Client: How does a binder grip a site made mostly of loops, where small hydrophobic patches lie among acidic side chains and exposed backbone?

Consultant: It has to cover the patches without stranding polar groups. Our target is an EfeO-type cupredoxin-like domain-containing protein from Leucobacter. Every structure and binding verdict here is computed, not measured.

Client: The target sequence is: MLAILLSVGLAGCAAGKPPVVPSDDDAKVAVTVRVVDNSFEPSEITIDAGQAVNWVFEGPSSEHDVVADDGSFVSELMRSGSYTHVFTDAGSFDYLCSTHPEMRGNVTVE

The starting design, an 81-residue helical minibinder, is: DIREAERRLSLYDSVVELYRESGGEVDFREYLSREEREEAIDILREKIEYLERQARSESPSKIYRWIIEFLRRVLEELERQ

In silico complex, binder last:
């Protein structure tokens, strides 16, 4: 936690994890995705533009994050907690867990 | 073997966490046996190879590039010790 927080103020200036994007905690959640050791459940979802996805980190053992390929949503590492992102634009948004990159997901926004 | 896969994941998680929390200034010998360090090297090589194959796909993600670079730094530190 601390090491990631120390780097949050550096907007992508190193070859490293993209900057954390603050959670949209006030958004109405349309879909919940469970983040467990070692999968996103469900891993592929479809929503409408303007809707929010909530990732709930259930562990129990590992820390995970959600890191979008384009950097539009990037959570901190969590063992437990949640992270919410509102998708305003139509498109296809691939993401993964940075420490477990075989854990993959996709949000399709229509 | 489910227990073996879980143990290898736990070892991987420990190594990455130790490296990240220390800012790369970790003596792995304080935390891991010689056998565990040798196994961690194998695990990191396997994961890097996997990610390199994914990065050669038709539309490689820039996420893979920085993850590979990070894991290579962890691997190099293990190999140095």
């Amino acid at each position: 936690m601390l090491a990631i927080l120390l780097s949050v103020g550096l907007a992508g200036c190193a070859a490293g994890k993209p900057p954390v994007v603050p959670s949209d905690d006030d958004a109405k959640v349309a879909v919940t995705v469970r983040v467990v050791d070692n999968s996103f459940e469900p891993s592929e979802i479809t929503i409408d533009a303007g809707q929010a996805v909530n990732w709930v980190f259930e562990g129990p053992s590992s820390e995970h994050d959600v890191v979008a390929d384009d950097g539009s949503f990037v959570s901190e590492l969590m063992r437990s907690g949640s992270y919410t992102h509102v998708f305003t634009d139509a498109g296809s948004f691939d993401y993964l867990c940075s420490t477990h990159p075989e854990m993959r997901g996709n949000v399709t926004v229509e | 073997d489910i227990r073996e896969a879980e143990r290898r994941l736990s070892l991987y998680d420990s190594v990455v966490e130790l490296y990240r929390e220390s800012g790369g200034e970790v003596d792995f010998r304080e935390y891991l046996s010689r056998e565990e360090r040798e196994e961690a090297i194998d695990i990191l090589r396997e994961k890097i190879e996997y990610l390199e194959r994914q990065a050669r796909s038709e539309s490689p993600s820039k996420i893979y590039r920085w993850i590979i670079e990070f894991l290579r730094r962890v691997l190099e530190e293990l190999e140095r010790q």

The first candidate is L51V/I63L. Binder Leu51 rests on target Pro101, and Ile63, in helix 3, on target Val67, Asp69 and Leu96. Is predicted binding diminished?

Consultant: No, it is enhanced, and this becomes the incumbent. Val51 still meets Pro101, while Leu63 adds target Pro18. Leucine may fit better, though either mutation could be responsible.

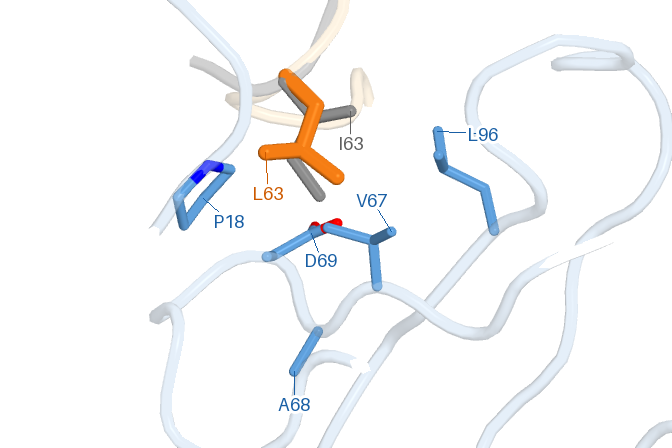
I63L beside target Pro18, Val67, Ala68, Asp69 and Leu96, with the old side chain gray, the new orange and the target blue. In every panel, a dashed line is a polar contact in that particular model; only those that persist from model to model count as bonds in the text.

Client: Binder Asp13, in helix 1, hydrogen-bonds to target Ser62 and His100. If the incumbent acquires D13S, which way would binding move?

Consultant: Downward, by prediction. Serine keeps both partners, but the binder shifts. Aspartate's charge or reach probably matters.

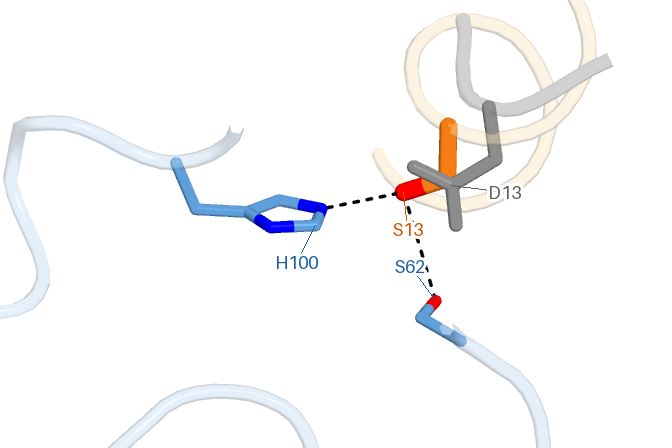
D13S with target Ser62 and His100.

Client: Does L63D, replacing the leucine against target Pro18, Val67, Asp69 and Leu96, improve recognition?

Consultant: No, predicted recognition worsens. Asp63 finds no stable partner and the binder moves. A carboxylate likely suits neither the hydrophobic patch nor acidic Asp69.

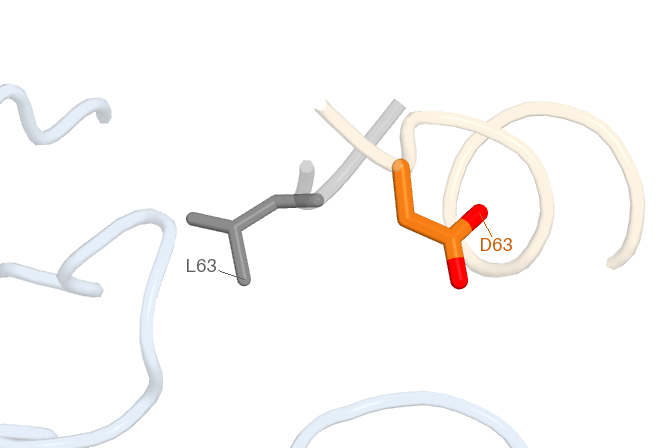
L63D, with the old binder superimposed on the new placement and no target residue near enough to draw.

Client: Binder Tyr12 lies against target His100 and hydrogen-bonds to Thr99's backbone; binder Glu17 sits near like-charged target Glu63. Is binding diminished in Y12F/E17A?

Consultant: Yes, it is predicted to weaken. Phe12 only grazes those residues, and Ala17 has no lasting contact. The missing hydroxyl is a plausible cause, but is not tested alone.

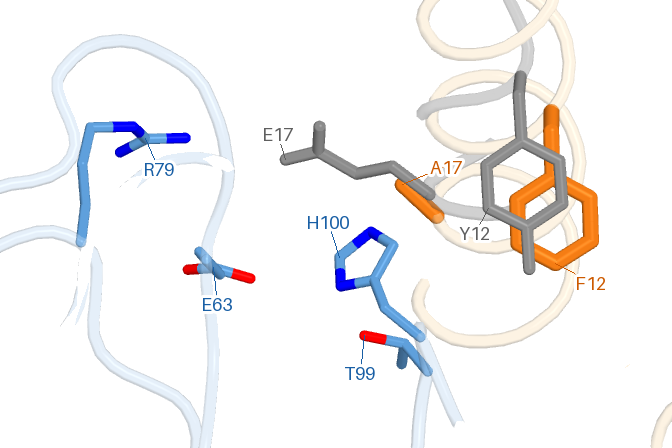
Y12F/E17A with target Glu63, Arg79, Thr99 and His100.

Client: Binder Gly23, in a loop, has no regular partner, and Lys62 just brushes target Asp69. Where would G23Q/K62P take binding?

Consultant: Upward, the prediction says, giving a new incumbent. Pro62 settles against Asp69, while Gln23 makes no consistent contact. Proline may steady the start of helix 3, though Gln23 could contribute indirectly.

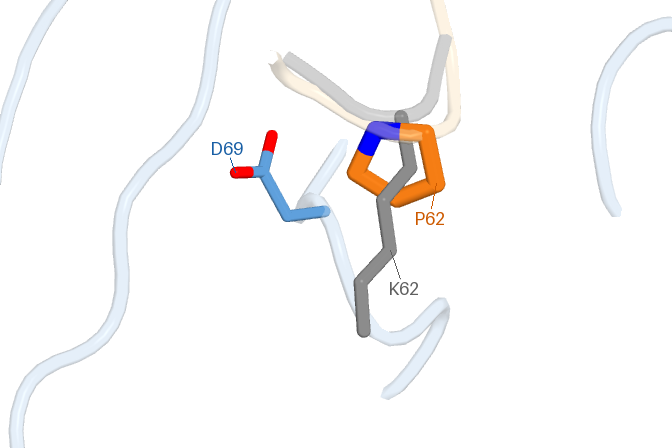
K62P with target Asp69.

Client: Binder Glu17, though near target Glu63, forms a salt bridge with Arg79; binder Ile67 covers target Leu96, Ser98 and Pro101. Does E17M/I67V improve recognition?

Consultant: No, modelled recognition worsens. Met17 loses the bridge, and the shorter Val67 reaches only Pro101. Either loss could explain it.

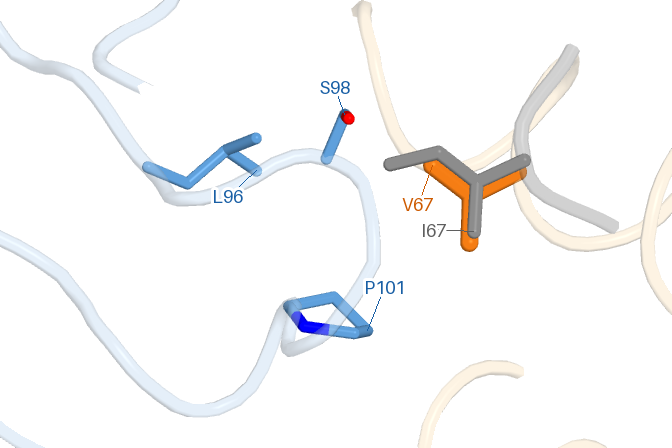
I67V with target Leu96, Ser98 and Pro101.

Client: Binder Ser61, in the loop before helix 3, hydrogen-bonds to target Asp69, which Pro62 also touches. Does S61A/P62Y diminish binding?

Consultant: Yes, predicted binding falls sharply. Tyr62 bonds to Asp69's backbone, but Ala61 cannot replace serine's hydrogen bond, and binder Leu63 leaves target Pro18 and Val67. Together they seem to unseat this end of the helix.

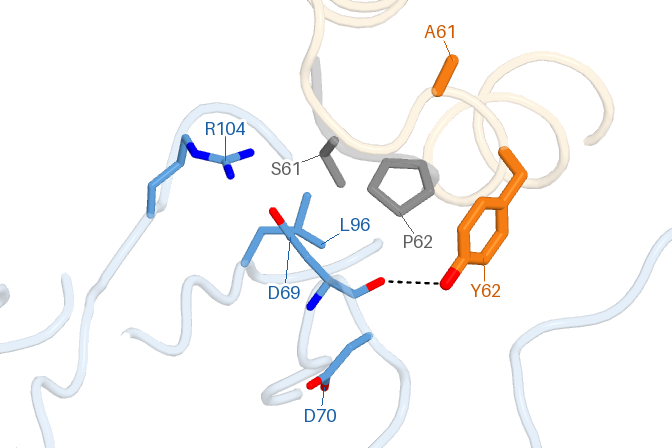
S61A/P62Y with target Asp69, Asp70, Leu96 and Arg104.

Client: Suppose the incumbent acquires S61N/Y64V, changing that serine and the tyrosine that lies on target Leu96 and hydrogen-bonds to Arg104. Which way does binding go?

Consultant: Downward, most likely. Asn61 preserves the bond to Asp69, but Val64 hardly reaches Leu96 or Arg104, and binder Glu17 and Arg20 lose their salt bridges. I suspect the missing ring, without excluding Asn61.

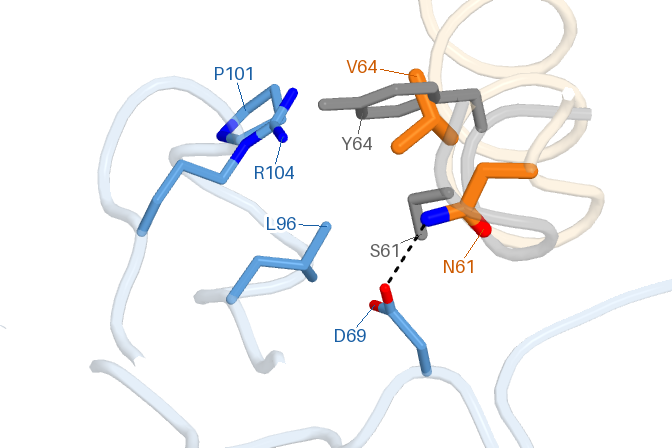
S61N/Y64V with target Asp69, Leu96, Pro101 and Arg104.

Client: Binder Leu63 and Ile67 share target Leu96 and cover the patch around it. Does L63A/I67W improve recognition?

Consultant: No, predicted recognition is far worse. No reliable arrangement emerges, so contacts cannot explain it. Alanine may leave a gap, or tryptophan may crowd the surface.

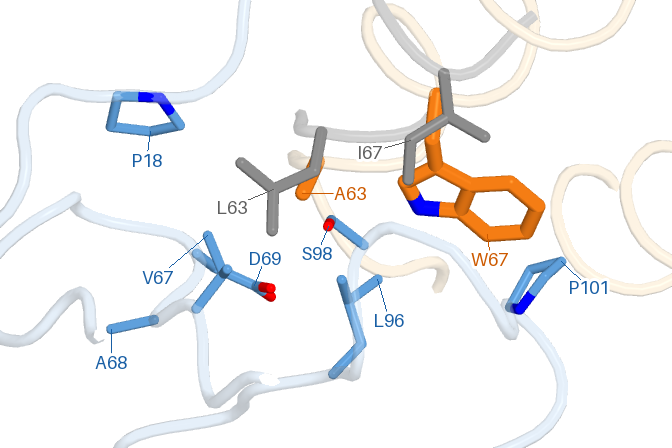
L63A/I67W with target Pro18, Val67, Ala68, Asp69, Leu96, Ser98 and Pro101.

Client: Binder Glu69, in helix 3, skims target Ala15. Is binding diminished by E69Q?

Consultant: No, it is predicted to stay about level, so the incumbent stands. Gln69 holds no contact, suggesting this peripheral charge matters little.

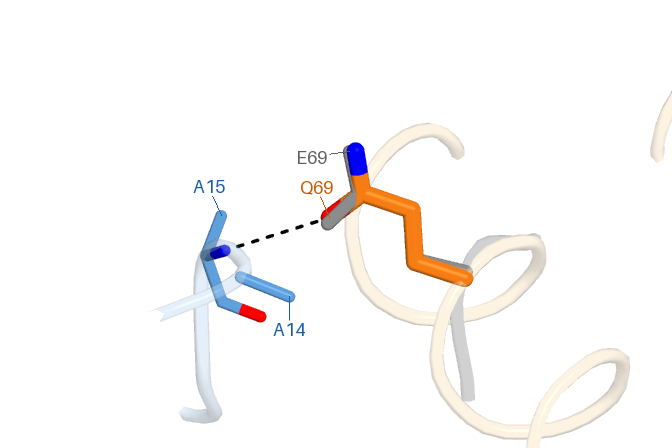
E69Q with target Ala14 and Ala15.

Client: Binder Arg20 forms a salt bridge with target Glu63 and leans on Leu77. Where would R20Y move binding?

Consultant: Probably nowhere; the prediction is flat and the incumbent stays. Tyr20 keeps Leu77 and hydrogen-bonds to target Lys17, perhaps offsetting the lost bridge.

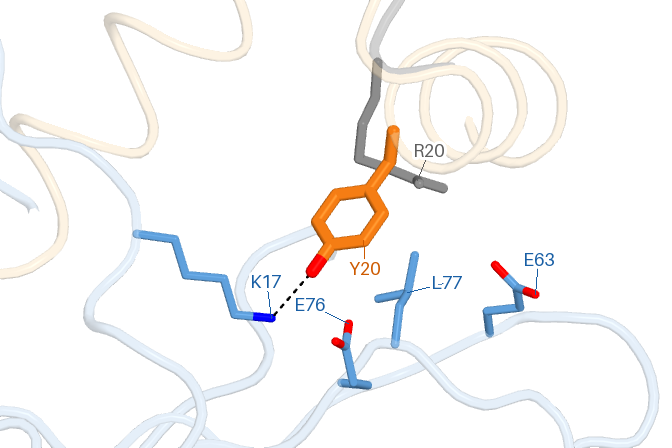
R20Y with target Lys17, Glu63, Glu76 and Leu77.

Client: Does P62N, replacing the proline against target Asp69, improve recognition?

Consultant: No, computed recognition worsens. Asn62 disengages, binder Tyr64 comes off target Leu96, and Ile67 off Ser98. That fits proline helping to position the helix.

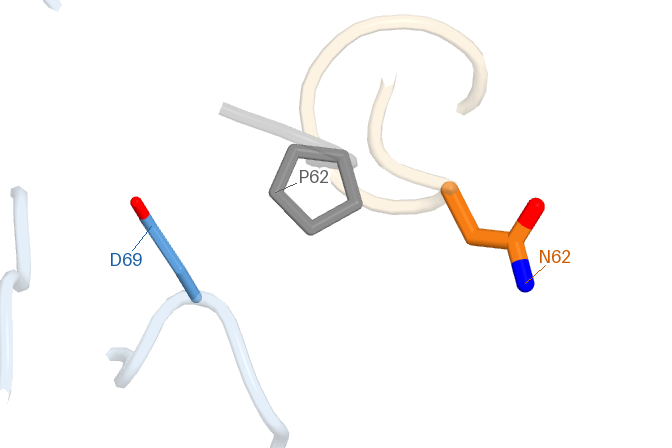
P62N with target Asp69.

Client: R20N/S61K changes the binder's arginine at target Glu63 and Leu77, and its serine bonded to Asp69. Is binding diminished?

Consultant: Yes, in the prediction. Asn20 loses the bridge and scarcely meets Leu77. Lys61 pairs with Asp69, but binder Pro62, Leu63 and Ile67 lose some packing. A new salt bridge apparently cannot cover these combined losses.

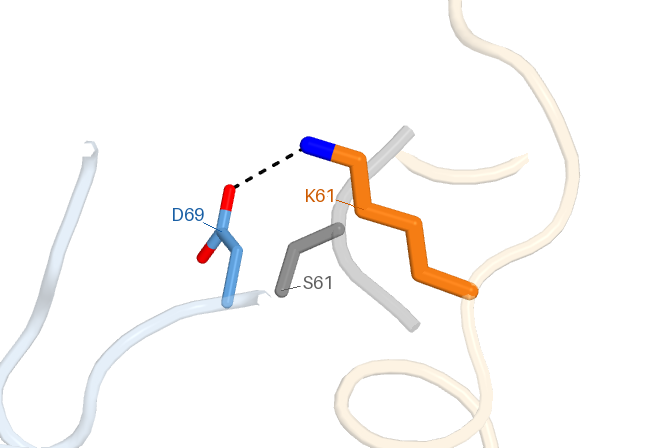
S61K with target Asp69, the old binder superimposed on the new placement.

Client: Binder Val16 lightly touches target Thr99, and Leu63 spans Pro18, Val67, Asp69 and Leu96. Which way would V16A/L63I move binding?

Consultant: Steeply downward, by prediction. Ala16 loses touch, Ile63 keeps only Pro18 and Val67, and binder Pro62 leaves Asp69. Isoleucine's branching near the backbone may fit poorly, though Ala16 could share the blame.

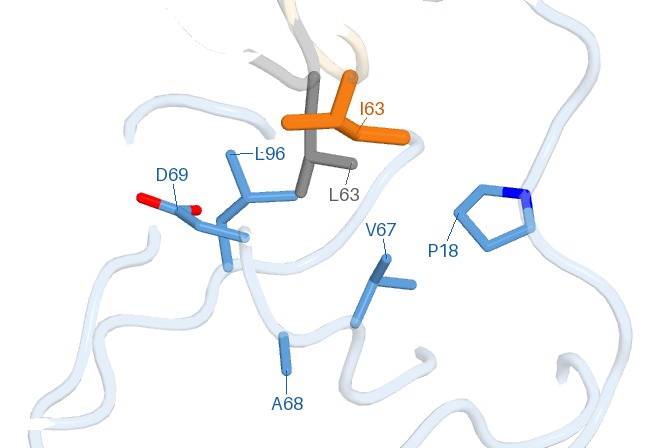
L63I with target Pro18, Val67, Ala68, Asp69 and Leu96.

Client: Binder Tyr12 lies on target Thr99 and His100 while bonding to Thr99's backbone. Does Y12H improve recognition?

Consultant: No, predicted recognition is much worse. His12 keeps the hydrogen bond but loses the packing. Taken with the phenylalanine candidate, this suggests the position needs both a large ring and a donor.

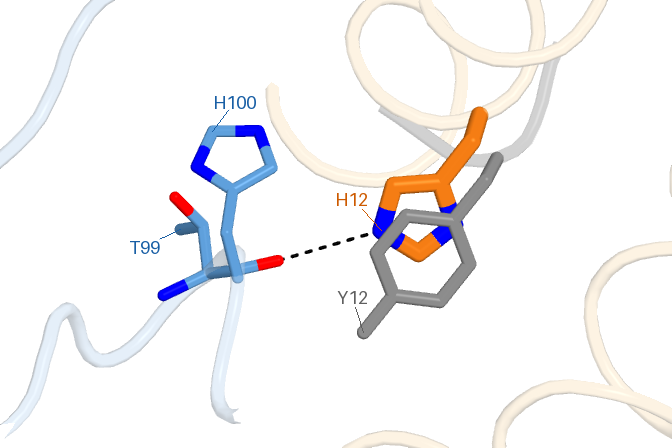
Y12H with target Thr99 and His100.

Client: Is binding diminished when L63Q replaces the leucine on target Pro18, Val67, Asp69 and Leu96?

Consultant: No, predicted binding is enhanced, making this the incumbent. Gln63 still lies against Pro18, Val67 and Leu96, and hydrogen-bonds to the backbone of target Ala68 and Asp69. Its neutral amide seems to satisfy exposed backbone in a way that leucine and the shorter, charged aspartate cannot.

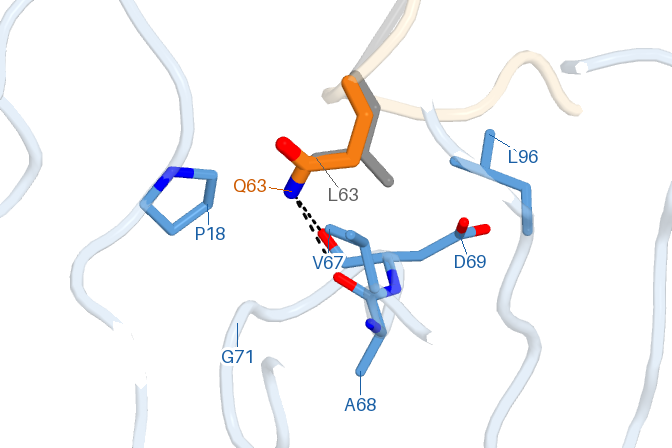
L63Q with target Pro18, Val67, Ala68, Asp69, Gly71 and Leu96.

Client: Binder Tyr50, in helix 2, rests on target Glu102, while loop residue Ser59 has no fixed partner. Where would Y50W/S59R take binding?

Consultant: Probably nowhere; it is modelled as about equal, and the incumbent remains. Trp50 adds target Pro101 and Arg59 pairs with target Asp94. Why these extra contacts bring no gain is unclear.

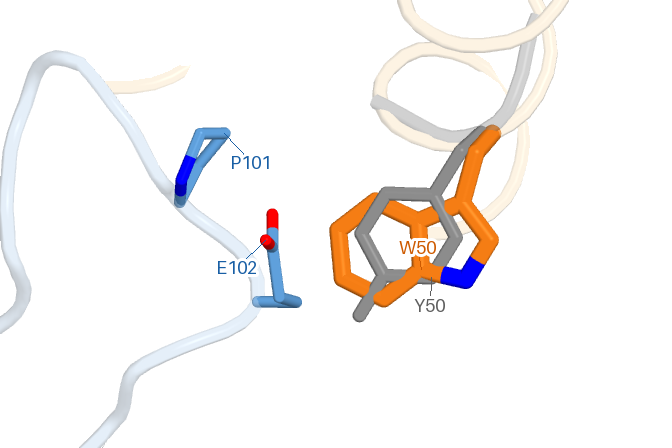
Y50W with target Pro101 and Glu102.

Client: Which design is best overall?

Consultant: The one carrying G23Q/L51V/K62P/I63Q relative to the start. Its predicted binding is far better, and its interface is modelled with confidence.

Its sequence is: DIREAERRLSLYDSVVELYRESQGEVDFREYLSREEREEAIDILREKIEYVERQARSESPSPQYRWIIEFLRRVLEELERQ

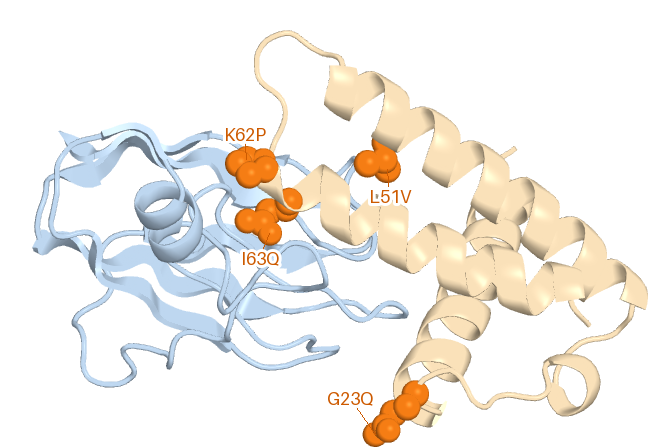
The final complex, target pale blue and binder pale orange, with side chains that differ from the start as orange spheres.

Client: So what does this target want from a binder?

Consultant: The predictions favor a closely seated helix 3. Binder Ser61 and Pro62 meet target Asp69, and Gln63 combines packing with backbone hydrogen bonds. Tyr64 and Ile67 cover target Leu96, while Trp66, never varied here, lies along target Gly16 to Pro18.

On helix 1, they favor Tyr12 at target Thr99 and Asp13 at target Ser62 and His100. Binder Glu17 and Arg20 supply salt bridges, although tyrosine serves about equally at 20. On helix 2, Val51 covers target Pro101, and Lys47 and an aromatic residue at 50 meet Glu102.

They disfavor aspartate at binder position 63, histidine at 12, serine at 13 and losing proline at 62. Shrinking 64 or 67, enlarging 67 and replacing Ser61 also look risky, though those mutations come only in pairs. Extra salt bridges alone promise little; the predictions favor side chains that pack closely and satisfy nearby polar groups.